Mutating an antibody Fv against a DUF1488 domain protein

The target was a DUF1488 domain-containing protein from Rhodobacterales: MDIRGRDPETECYRVTLTVDGRTVTALVPERLAADTRLIGSRPSHQEAYVWMAEKQDKIEAAITQLARGTRRPRAPYDQIVLIEER

The starting antibody, numbered sequentially along each chain, was: VH: EVQLQQSGAELVKAGASVKLSCPASGLDFTDSFIHWVKQRPEQGLEWIGRILTEDGDTKFDPKFQGKATITADTSSNTAYLQLSSLTSEDTAVYYCARRKTGGFAYWGQGTTLTVSS VL: DIQMTQSSSSFSVSLGDRVTITCKATEDISNNLAWYQQKPGSAPRLLISGFSPSQTGVPSRFSGSGSGKDYTLSITSLQTEDVATYYCQQSDINLSTFGGGTKLEIK

Computed backbone of the complex, before any changes:
Amino acid sequence: MDIRGRDPETECYRVTLTVDGRTVTALVPERLAADTRLIGSRPSHQEAYVWMAEKQDKIEAAITQLARGTRRPRAPYDQIVLIEER
Amino acid sequence: EVQLQQSGAELVKAGASVKLSCPASGLDFTDSFIHWVKQRPEQGLEWIGRILTEDGDTKFDPKFQGKATITADTSSNTAYLQLSSLTSEDTAVYYCARRKTGGFAYWGQGTTLTVSS
Amino acid sequence: DIQMTQSSSSFSVSLGDRVTITCKATEDISNNLAWYQQKPGSAPRLLISGFSPSQTGVPSRFSGSGSGKDYTLSITSLQTEDVATYYCQQSDINLSTFGGGTKLEIK
Repeated sequence: MDIRGRDPETECYRVTLTVDGRTVTALVPERLAADTRLIGSRPSHQEAYVWMAEKQDKIEAAITQLARGTRRPRAPYDQIVLIEER
Repeated sequence: EVQLQQSGAELVKAGASVKLSCPASGLDFTDSFIHWVKQRPEQGLEWIGRILTEDGDTKFDPKFQGKATITADTSSNTAYLQLSSLTSEDTAVYYCARRKTGGFAYWGQGTTLTVSS
Repeated sequence: DIQMTQSSSSFSVSLGDRVTITCKATEDISNNLAWYQQKPGSAPRLLISGFSPSQTGVPSRFSGSGSGKDYTLSITSLQTEDVATYYCQQSDINLSTFGGGTKLEIK
């Protein structure tokens, strides 16, 4: 997966992943990093990036489950959503 | 420390089946991608397929459809590769690998399979 | 299906050389490419991926570049420990393809 940057309107990180030969874009809520690392406020960019790298396989699994429609991701990754790129 | 401790070398007769194991430690095995890779002697790497653990969802390279079966057991943190109807072309080293960081960051040491007539 | 072609199966190289290994995909793979090093008797080692350009323990003399269908692995100032076979991989999470490999040999 590729971390494209933070989306301030949604307070999510934009993440891309190739699934079955096509690029899929997802929004990963920054609060998931704060909750997991017991941060009492908005995580720093570095803290969010460290968390996403640590949980990369779980995030990729969730995006794959959403993109293929096989099952709903387990909490807390059920807060990840797919978006269409312009 | 992440470790993929593959099962030991196997010597199996042609026509039989074999099940290779890839127990994993030092990682969260739930909702993980475990891949299997074949390498014949002095040849390149061939991707066999992968499993999304817990989900049980699999994908295979078309060359291995009907030859390979991939399963996982989350209670033992172990992935398995089963190969059926063995021939001499199945003699190879088989690796399991864990995807992370955009590629296969963790590899088992490989299991050597020898198919005898 | 996407095929990955490495143009040379081997290179004869000298210590200190700059070495460039190429990899071509049959379709645009949008930088979803990984590079591996393999020495005899060992499992492959991930060097470069599109997500994490710096892998733990990988010397800075290794770098990847390219886009679309055409990708390269560069090794600046070749060392003796860099003598190995190098593979590219289309790193789709649900379907993957390796290149045929490029072996580096010392002259």

All structures and changes in binding described here were predicted by computer, not measured.

The first candidate was VH F33L + VL S30A + VL N32Q, and its predicted effect on binding was unfavorable. In the template (the best design so far), VH Phe33 lay against the target's Glu60, Ala61 and Thr64, VL Asn32 hydrogen-bonded to the target's Thr18, and VL Ser30 had no consistent partner. The mutant could not be placed reliably on the target. Leucine may have covered that helical surface less well than a flat ring, but the three mutations could not be judged separately.

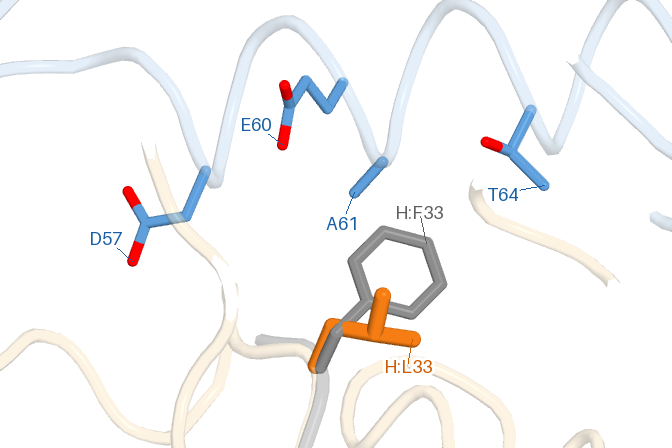
VH F33L overlaid on the template's pose near target Asp57, Glu60, Ala61 and Thr64, with the old side chain in gray, the new one in orange and target residues in blue. Only one of the repeated predictions is pictured each time, with dashes for its possible hydrogen bonds; the text follows the consensus of the predictions, so the two can differ.

Next came VH D57E, which honestly looked like a step backward in the prediction. VH Asp57 had formed a salt bridge with the target's Arg68, and with glutamate the complex had no dependable structure. Since the charge was unchanged, the longer, more flexible side chain may simply have fitted less well.

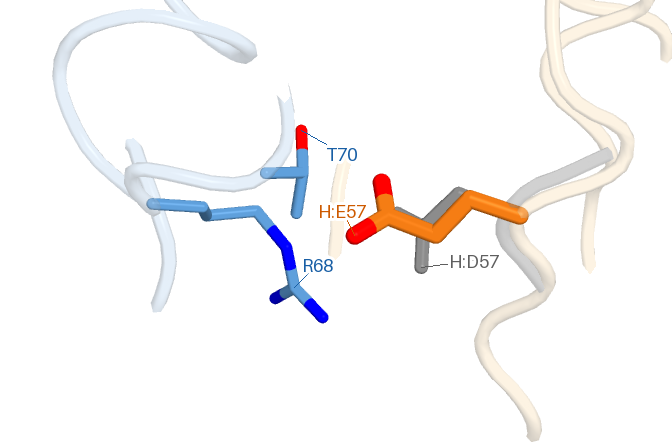
VH D57E overlaid on the template's pose near target Arg68 and Thr70.

For VH T101L, the forecast was essentially no effect. The threonine had only grazed the target's Gln56, whereas leucine rested on the target's Ala53 and the antibody shifted. Among other changes, VH Phe33 and VH Arg99 settled against the target's Asp57, VH Leu52 left the target's Ala61, and VH Glu54 replaced VH Asp28 in pairing with the target's Lys58. Gains and losses apparently canceled, and the mutation was not kept.

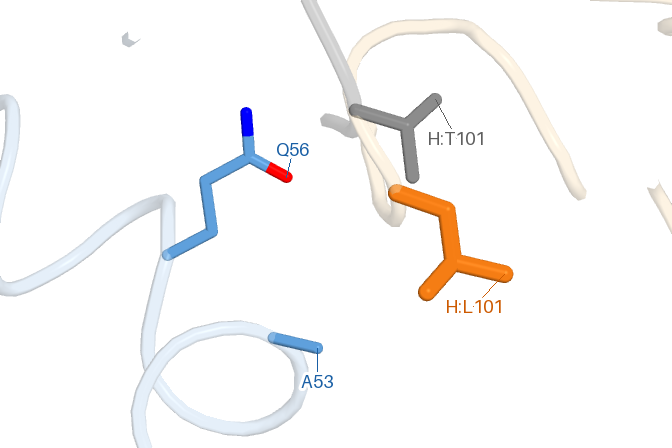
VH T101L beside target Ala53 and Gln56.

VH F29Q + VH E54Q + VH D55T + VL N94W seemed to hurt predicted binding badly. No trustworthy pose emerged. In the template, VH Glu54 had a salt bridge to the target's Arg74 and VH Asp55 leaned on the target's Arg71, so this candidate removed negative charge facing an arginine-rich loop. It also put a bulky tryptophan at VL Asn94, which had brushed the target's Val19, Asp20, Thr64 and Arg68. VH Phe29 had no regular target contact, though a phenylalanine there often supports the CDR-H1 loop from within. Any of these could have contributed.

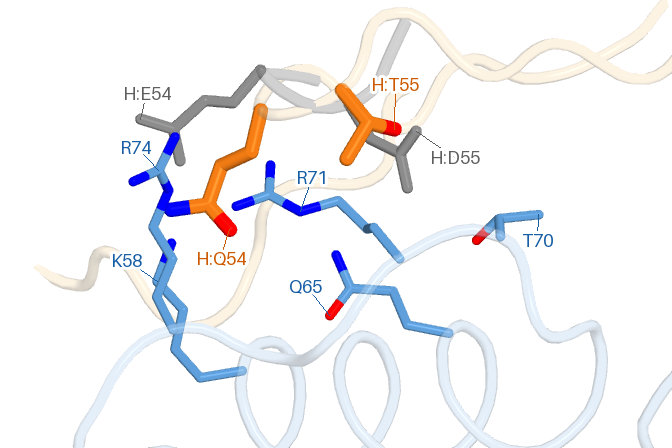
VH E54Q and VH D55T overlaid on the template's pose near target Lys58, Gln65, Arg71 and Arg74.

Versus the template, VH D31G + VH L52H + VL N94Q was predicted to be a much weaker binder. VH Leu52 had sat against the target's Ala61 and Gln65, while VH Asp31 and VL Asn94 made only glancing contacts, the former with a patch including the target's Lys58, Arg71 and Arg74. Losing an acid near those positive charges was one plausible cost, but without a credible pose the cause stayed open.

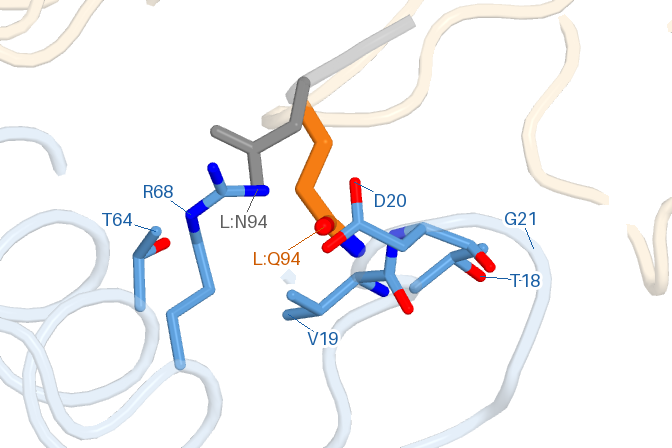
VL N94Q overlaid on the template's pose near target Thr18, Val19, Asp20, Thr64 and Arg68.

The computed effect of VH D57E + VL S30V + VL N32G + VL F51L was strongly unfavorable. Its position on the target was also unresolved. Besides repeating a mutation that had fared poorly alone, it removed the side chain that hydrogen-bonded to the target's Thr18 and the VL Phe51 ring that covered the target's Met1, Ile3 and Gln56. The larger drop suggested that the VL mutations added a cost, without showing which was responsible.

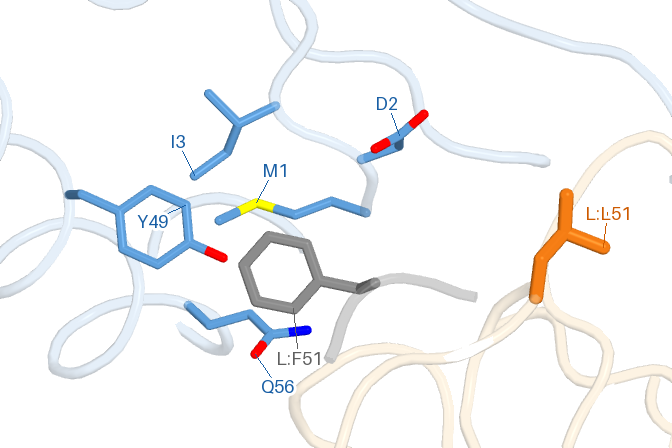
VL F51L overlaid on the template's pose near target Met1, Ile3, Tyr49 and Gln56.

VH S32Y + VH R98I + VL D92N looked like a large improvement in the model, and it became the template. VH Ser32 had hardly reached the target's Asp57 and Lys58, whereas tyrosine pressed against that aspartate. VH Ile98 gave up the arginine's salt bridge to the same residue, and VL Asn92 touched the target's Thr18 more lightly than aspartate had.

Nearby, VH Phe33 gained packing and a backbone hydrogen bond with the target's Asp57, and VH Asp31 moved against the target's Lys58 as VH Asp28 lost its salt bridge there. A closer fit of CDR-H1 to the helix may have outweighed the lost charge pairs, although the credit belonged to the set as a whole.

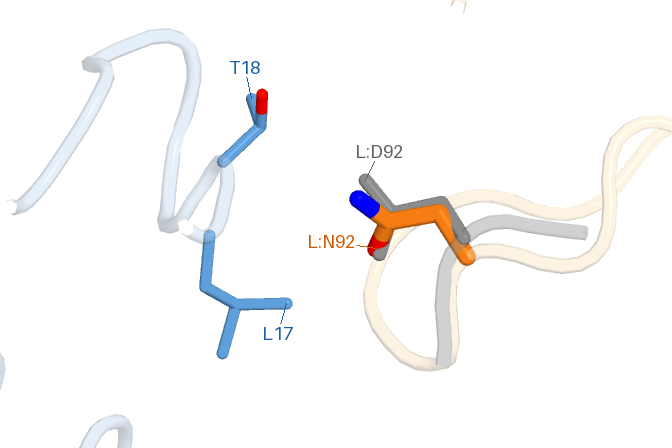
VL D92N beside target Leu17 and Thr18, with the earlier binder overlaid on the new pose.

With VH L52Y, the predicted verdict was favorable, and the mutation was carried forward. Leucine had contacted the target's Ala61 and Gln65. Tyrosine kept only the alanine contact, and VH Tyr32 eased away from the target's Asp57. These contacts did not explain the gain, though a broad ring may suit the space over a residue as small as alanine.

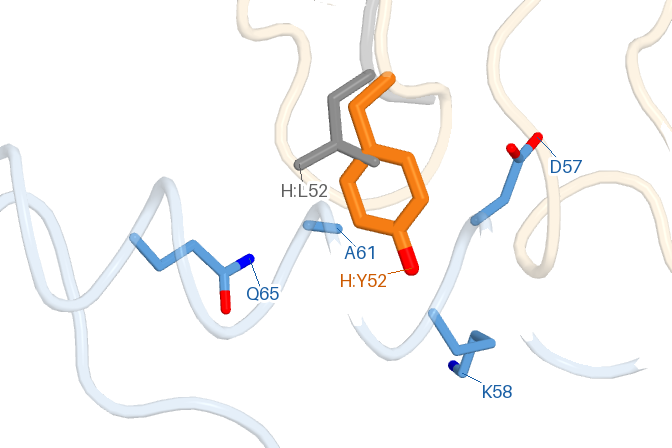
VH L52Y beside target Asp57, Lys58, Ala61 and Gln65.

VH E54D + VH D55T + VL S91G + VL N94D seemed to help predicted binding, so all four mutations entered the template. VH Asp54 preserved the salt bridges that glutamate was by then making to the target's Lys58 and Arg74. VH Thr55 exchanged a hydrogen bond to the target's Gln65 for contact with the target's Arg71, and VL position 91 stayed out of steady contact. VL Asp94 traded a hydrogen bond to the backbone of the target's Thr18 for a salt bridge with the target's Arg68, at the price of sitting near the target's negatively charged Asp20.

Elsewhere, VH Tyr52 gained a hydrogen bond to the target's Lys58, while the salt bridges from VH Asp57 to the target's Arg68 and from VH Lys59 to the target's Asp20 disappeared. The rearranged charges may have matched the surface better, but no single mutation could claim the gain.

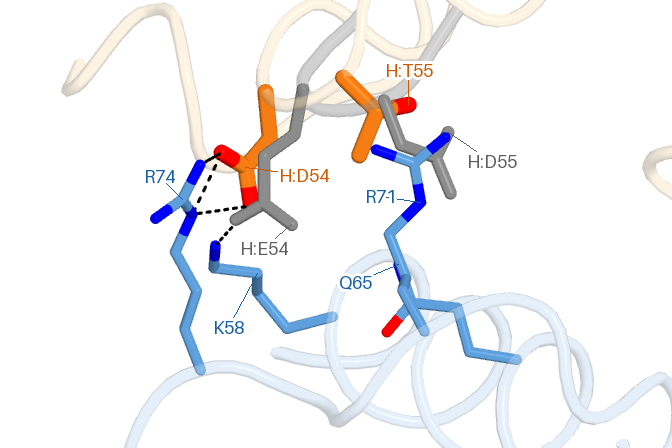
VH E54D and VH D55T beside target Lys58, Gln65, Arg71 and Arg74.

Compared with this template, VH R99D was expected to bind far more weakly. The arginine had lain along the target's Gln56 and formed salt bridges with the target's Asp57 and Glu60. No convincing pose was found for the mutant. Replacing a long, positive side chain with a short, negative one probably turned attraction to those acids into repulsion.

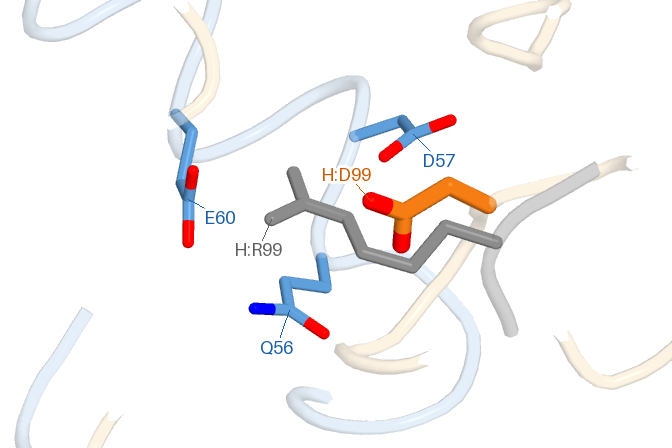
VH R99D overlaid on the template's pose near target Gln56, Asp57 and Glu60.

The modelled effect of VL D94W was heavily unfavorable. Tryptophan hydrogen-bonded to the target's Thr64 and packed against that residue and the target's Arg68. It also removed the like-charge pairing with the target's Asp20, and new contacts appeared elsewhere. However, the salt bridge to the target's Arg68 was gone, suggesting that a small, charged partner was worth more here than extra surface contact.

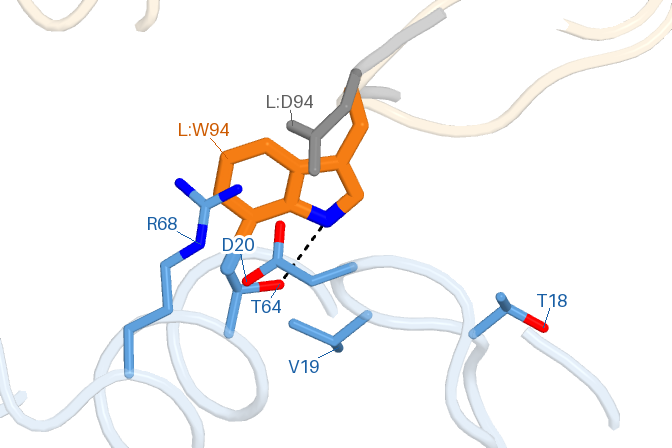
VL D94W beside target Thr18, Val19, Asp20, Thr64 and Arg68.

Frankly, the reversion VH Y52L looked like a big step backward in the calculation. Tyrosine had both rested on the target's Ala61 and hydrogen-bonded to the target's Lys58, while leucine only skimmed them. Tyrosine had now beaten leucine in two backgrounds, probably helped by its greater reach and, in this template, its hydroxyl group.

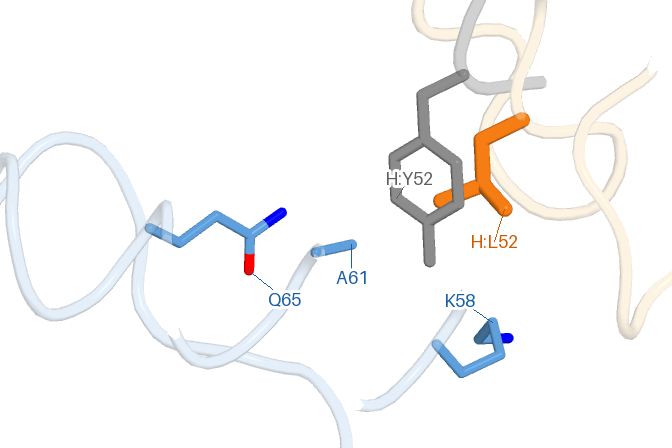
VH Y52L beside target Lys58, Ala61 and Gln65.

For VH Y52Q + VH T101L + VL G50I, the prediction was unfavorable. Although glutamine can hydrogen-bond, VH Gln52 made only faint contact with the target's Lys58, Ala61 and Gln65. VH Leu101 retained the threonine's backbone-to-backbone hydrogen bond with the target's Ala53, and VL Ile50 reached the target's Asp2, where glycine had just brushed the target's Tyr49. CDR-H1 also rearranged, gaining contacts with the target's Glu54 but losing the VH Phe33 hydrogen bond to the target's Asp57. Removing the tyrosine was a likely cost, though it was not isolated here.

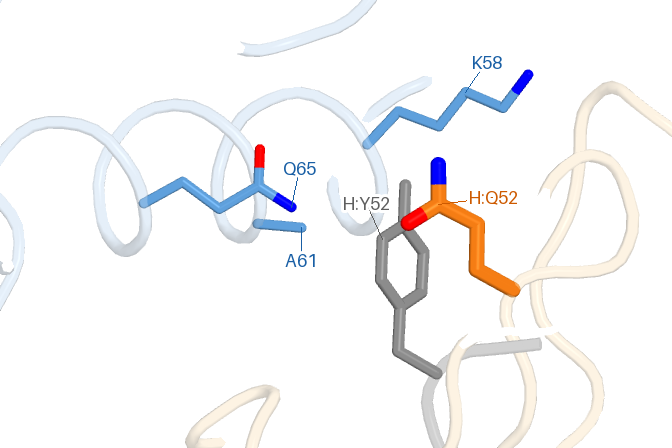
VH Y52Q beside target Lys58, Ala61 and Gln65.

VH Y32N appeared to do serious harm to predicted binding. The tyrosine touched the target's Glu54 and Asp57 only lightly by this stage, and asparagine had no lasting contact. Around it, VH Asp31 stopped packing on the target's Lys58 and VH Phe33 lost its backbone hydrogen bond to the target's Asp57, although other contacts with both target residues formed. The ring may have mattered mainly by holding its neighbors in place.

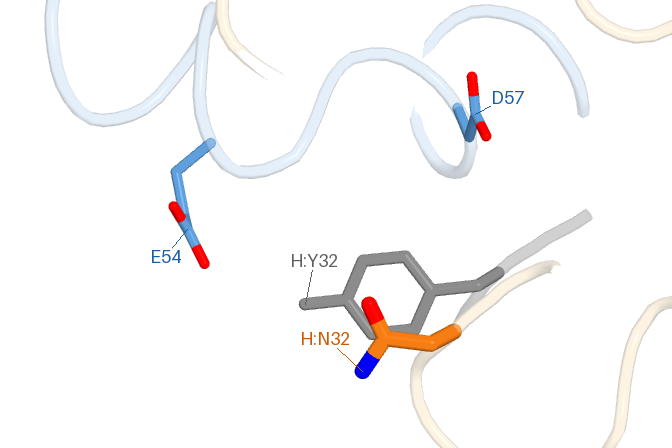
VH Y32N beside target Glu54 and Asp57.

Versus the template, VH T101V was computed to be about an equally good binder, and it was not adopted. Valine packed against the target's Ala53, with which threonine had shared a backbone hydrogen bond. The two side chains have similar shapes, and the threonine hydroxyl apparently added little.

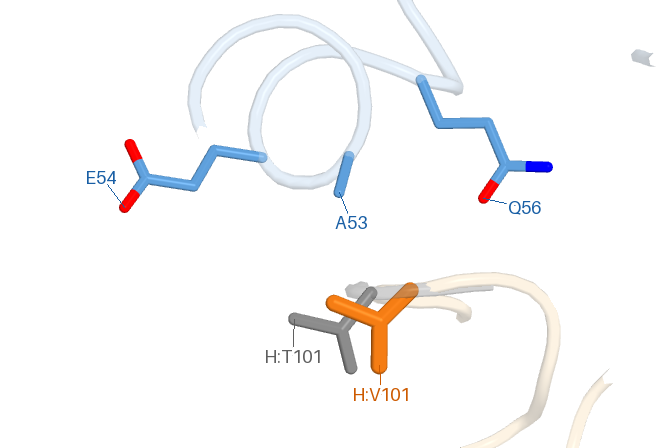
VH T101V beside target Ala53, Glu54 and Gln56.

The predicted effect of VH Y32R + VH Y52F + VH D57G + VH K59P was sharply unfavorable. None of the new residues held a steady target contact. The mutations removed the light touch of VH Tyr32, the grip of VH Tyr52 on the target's Lys58 and Ala61, and a salt bridge from VH Asp57 to the target's Arg71. Neither taking the VH Lys59 charge away from the target's Arg68 nor new VL contacts with the target's Thr18 and Asp2 compensated. Glycine and proline may also have reshaped CDR-H2, so this was no clean test of phenylalanine against tyrosine.

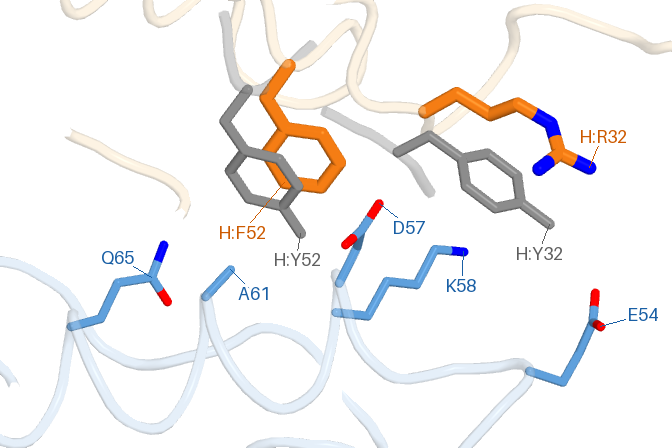
VH Y32R and VH Y52F beside target Glu54, Asp57, Lys58, Ala61 and Gln65.

The best design overall was the ninth candidate, which carried VH S32Y + L52Y + E54D + D55T + R98I and VL S91G + D92N + N94D. It had a confidently modelled interface and was predicted to bind far better than the starting antibody.

Its sequence was: VH: EVQLQQSGAELVKAGASVKLSCPASGLDFTDYFIHWVKQRPEQGLEWIGRIYTDTGDTKFDPKFQGKATITADTSSNTAYLQLSSLTSEDTAVYYCAIRKTGGFAYWGQGTTLTVSS VL: DIQMTQSSSSFSVSLGDRVTITCKATEDISNNLAWYQQKPGSAPRLLISGFSPSQTGVPSRFSGSGSGKDYTLSITSLQTEDVATYYCQQGNIDLSTFGGGTKLEIK

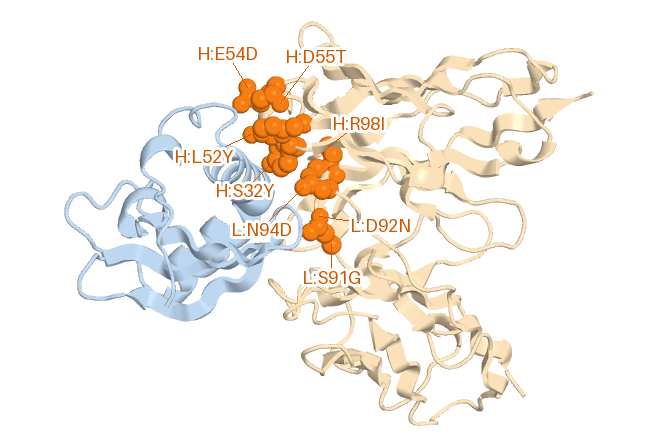
The final complex, with the target in pale blue, the binder in pale orange and side chains that differ from the start as orange spheres.

The predictions favored a binder that laid aromatic rings along the target's helix and matched the charges around them. Single mutations supported tyrosine at VH 52, against the target's Lys58 and Ala61, and tyrosine at VH 32, beside the target's Asp57. They also supported arginine at VH 99 for the target's Asp57 and Glu60, aspartate over tryptophan at VL 94 for the target's Arg68, and aspartate over glutamate at VH 57 in the starting background.

Other parts of the modelled interface were never tested alone. VH Phe33 covered the target's Asp57 and Ala61, and VL Phe51 covered a patch including the target's Met1, Ile3 and Tyr49. VH Asp31 and VH Asp54 faced the target's Lys55, Lys58 and Arg74, while VH Lys100 paired with the target's Glu54. VH 101 tolerated leucine or valine with no clear benefit. The predictions argued against shrinking either tyrosine, reversing the charge at VH 99, or trading the VL 94 salt bridge for bulk.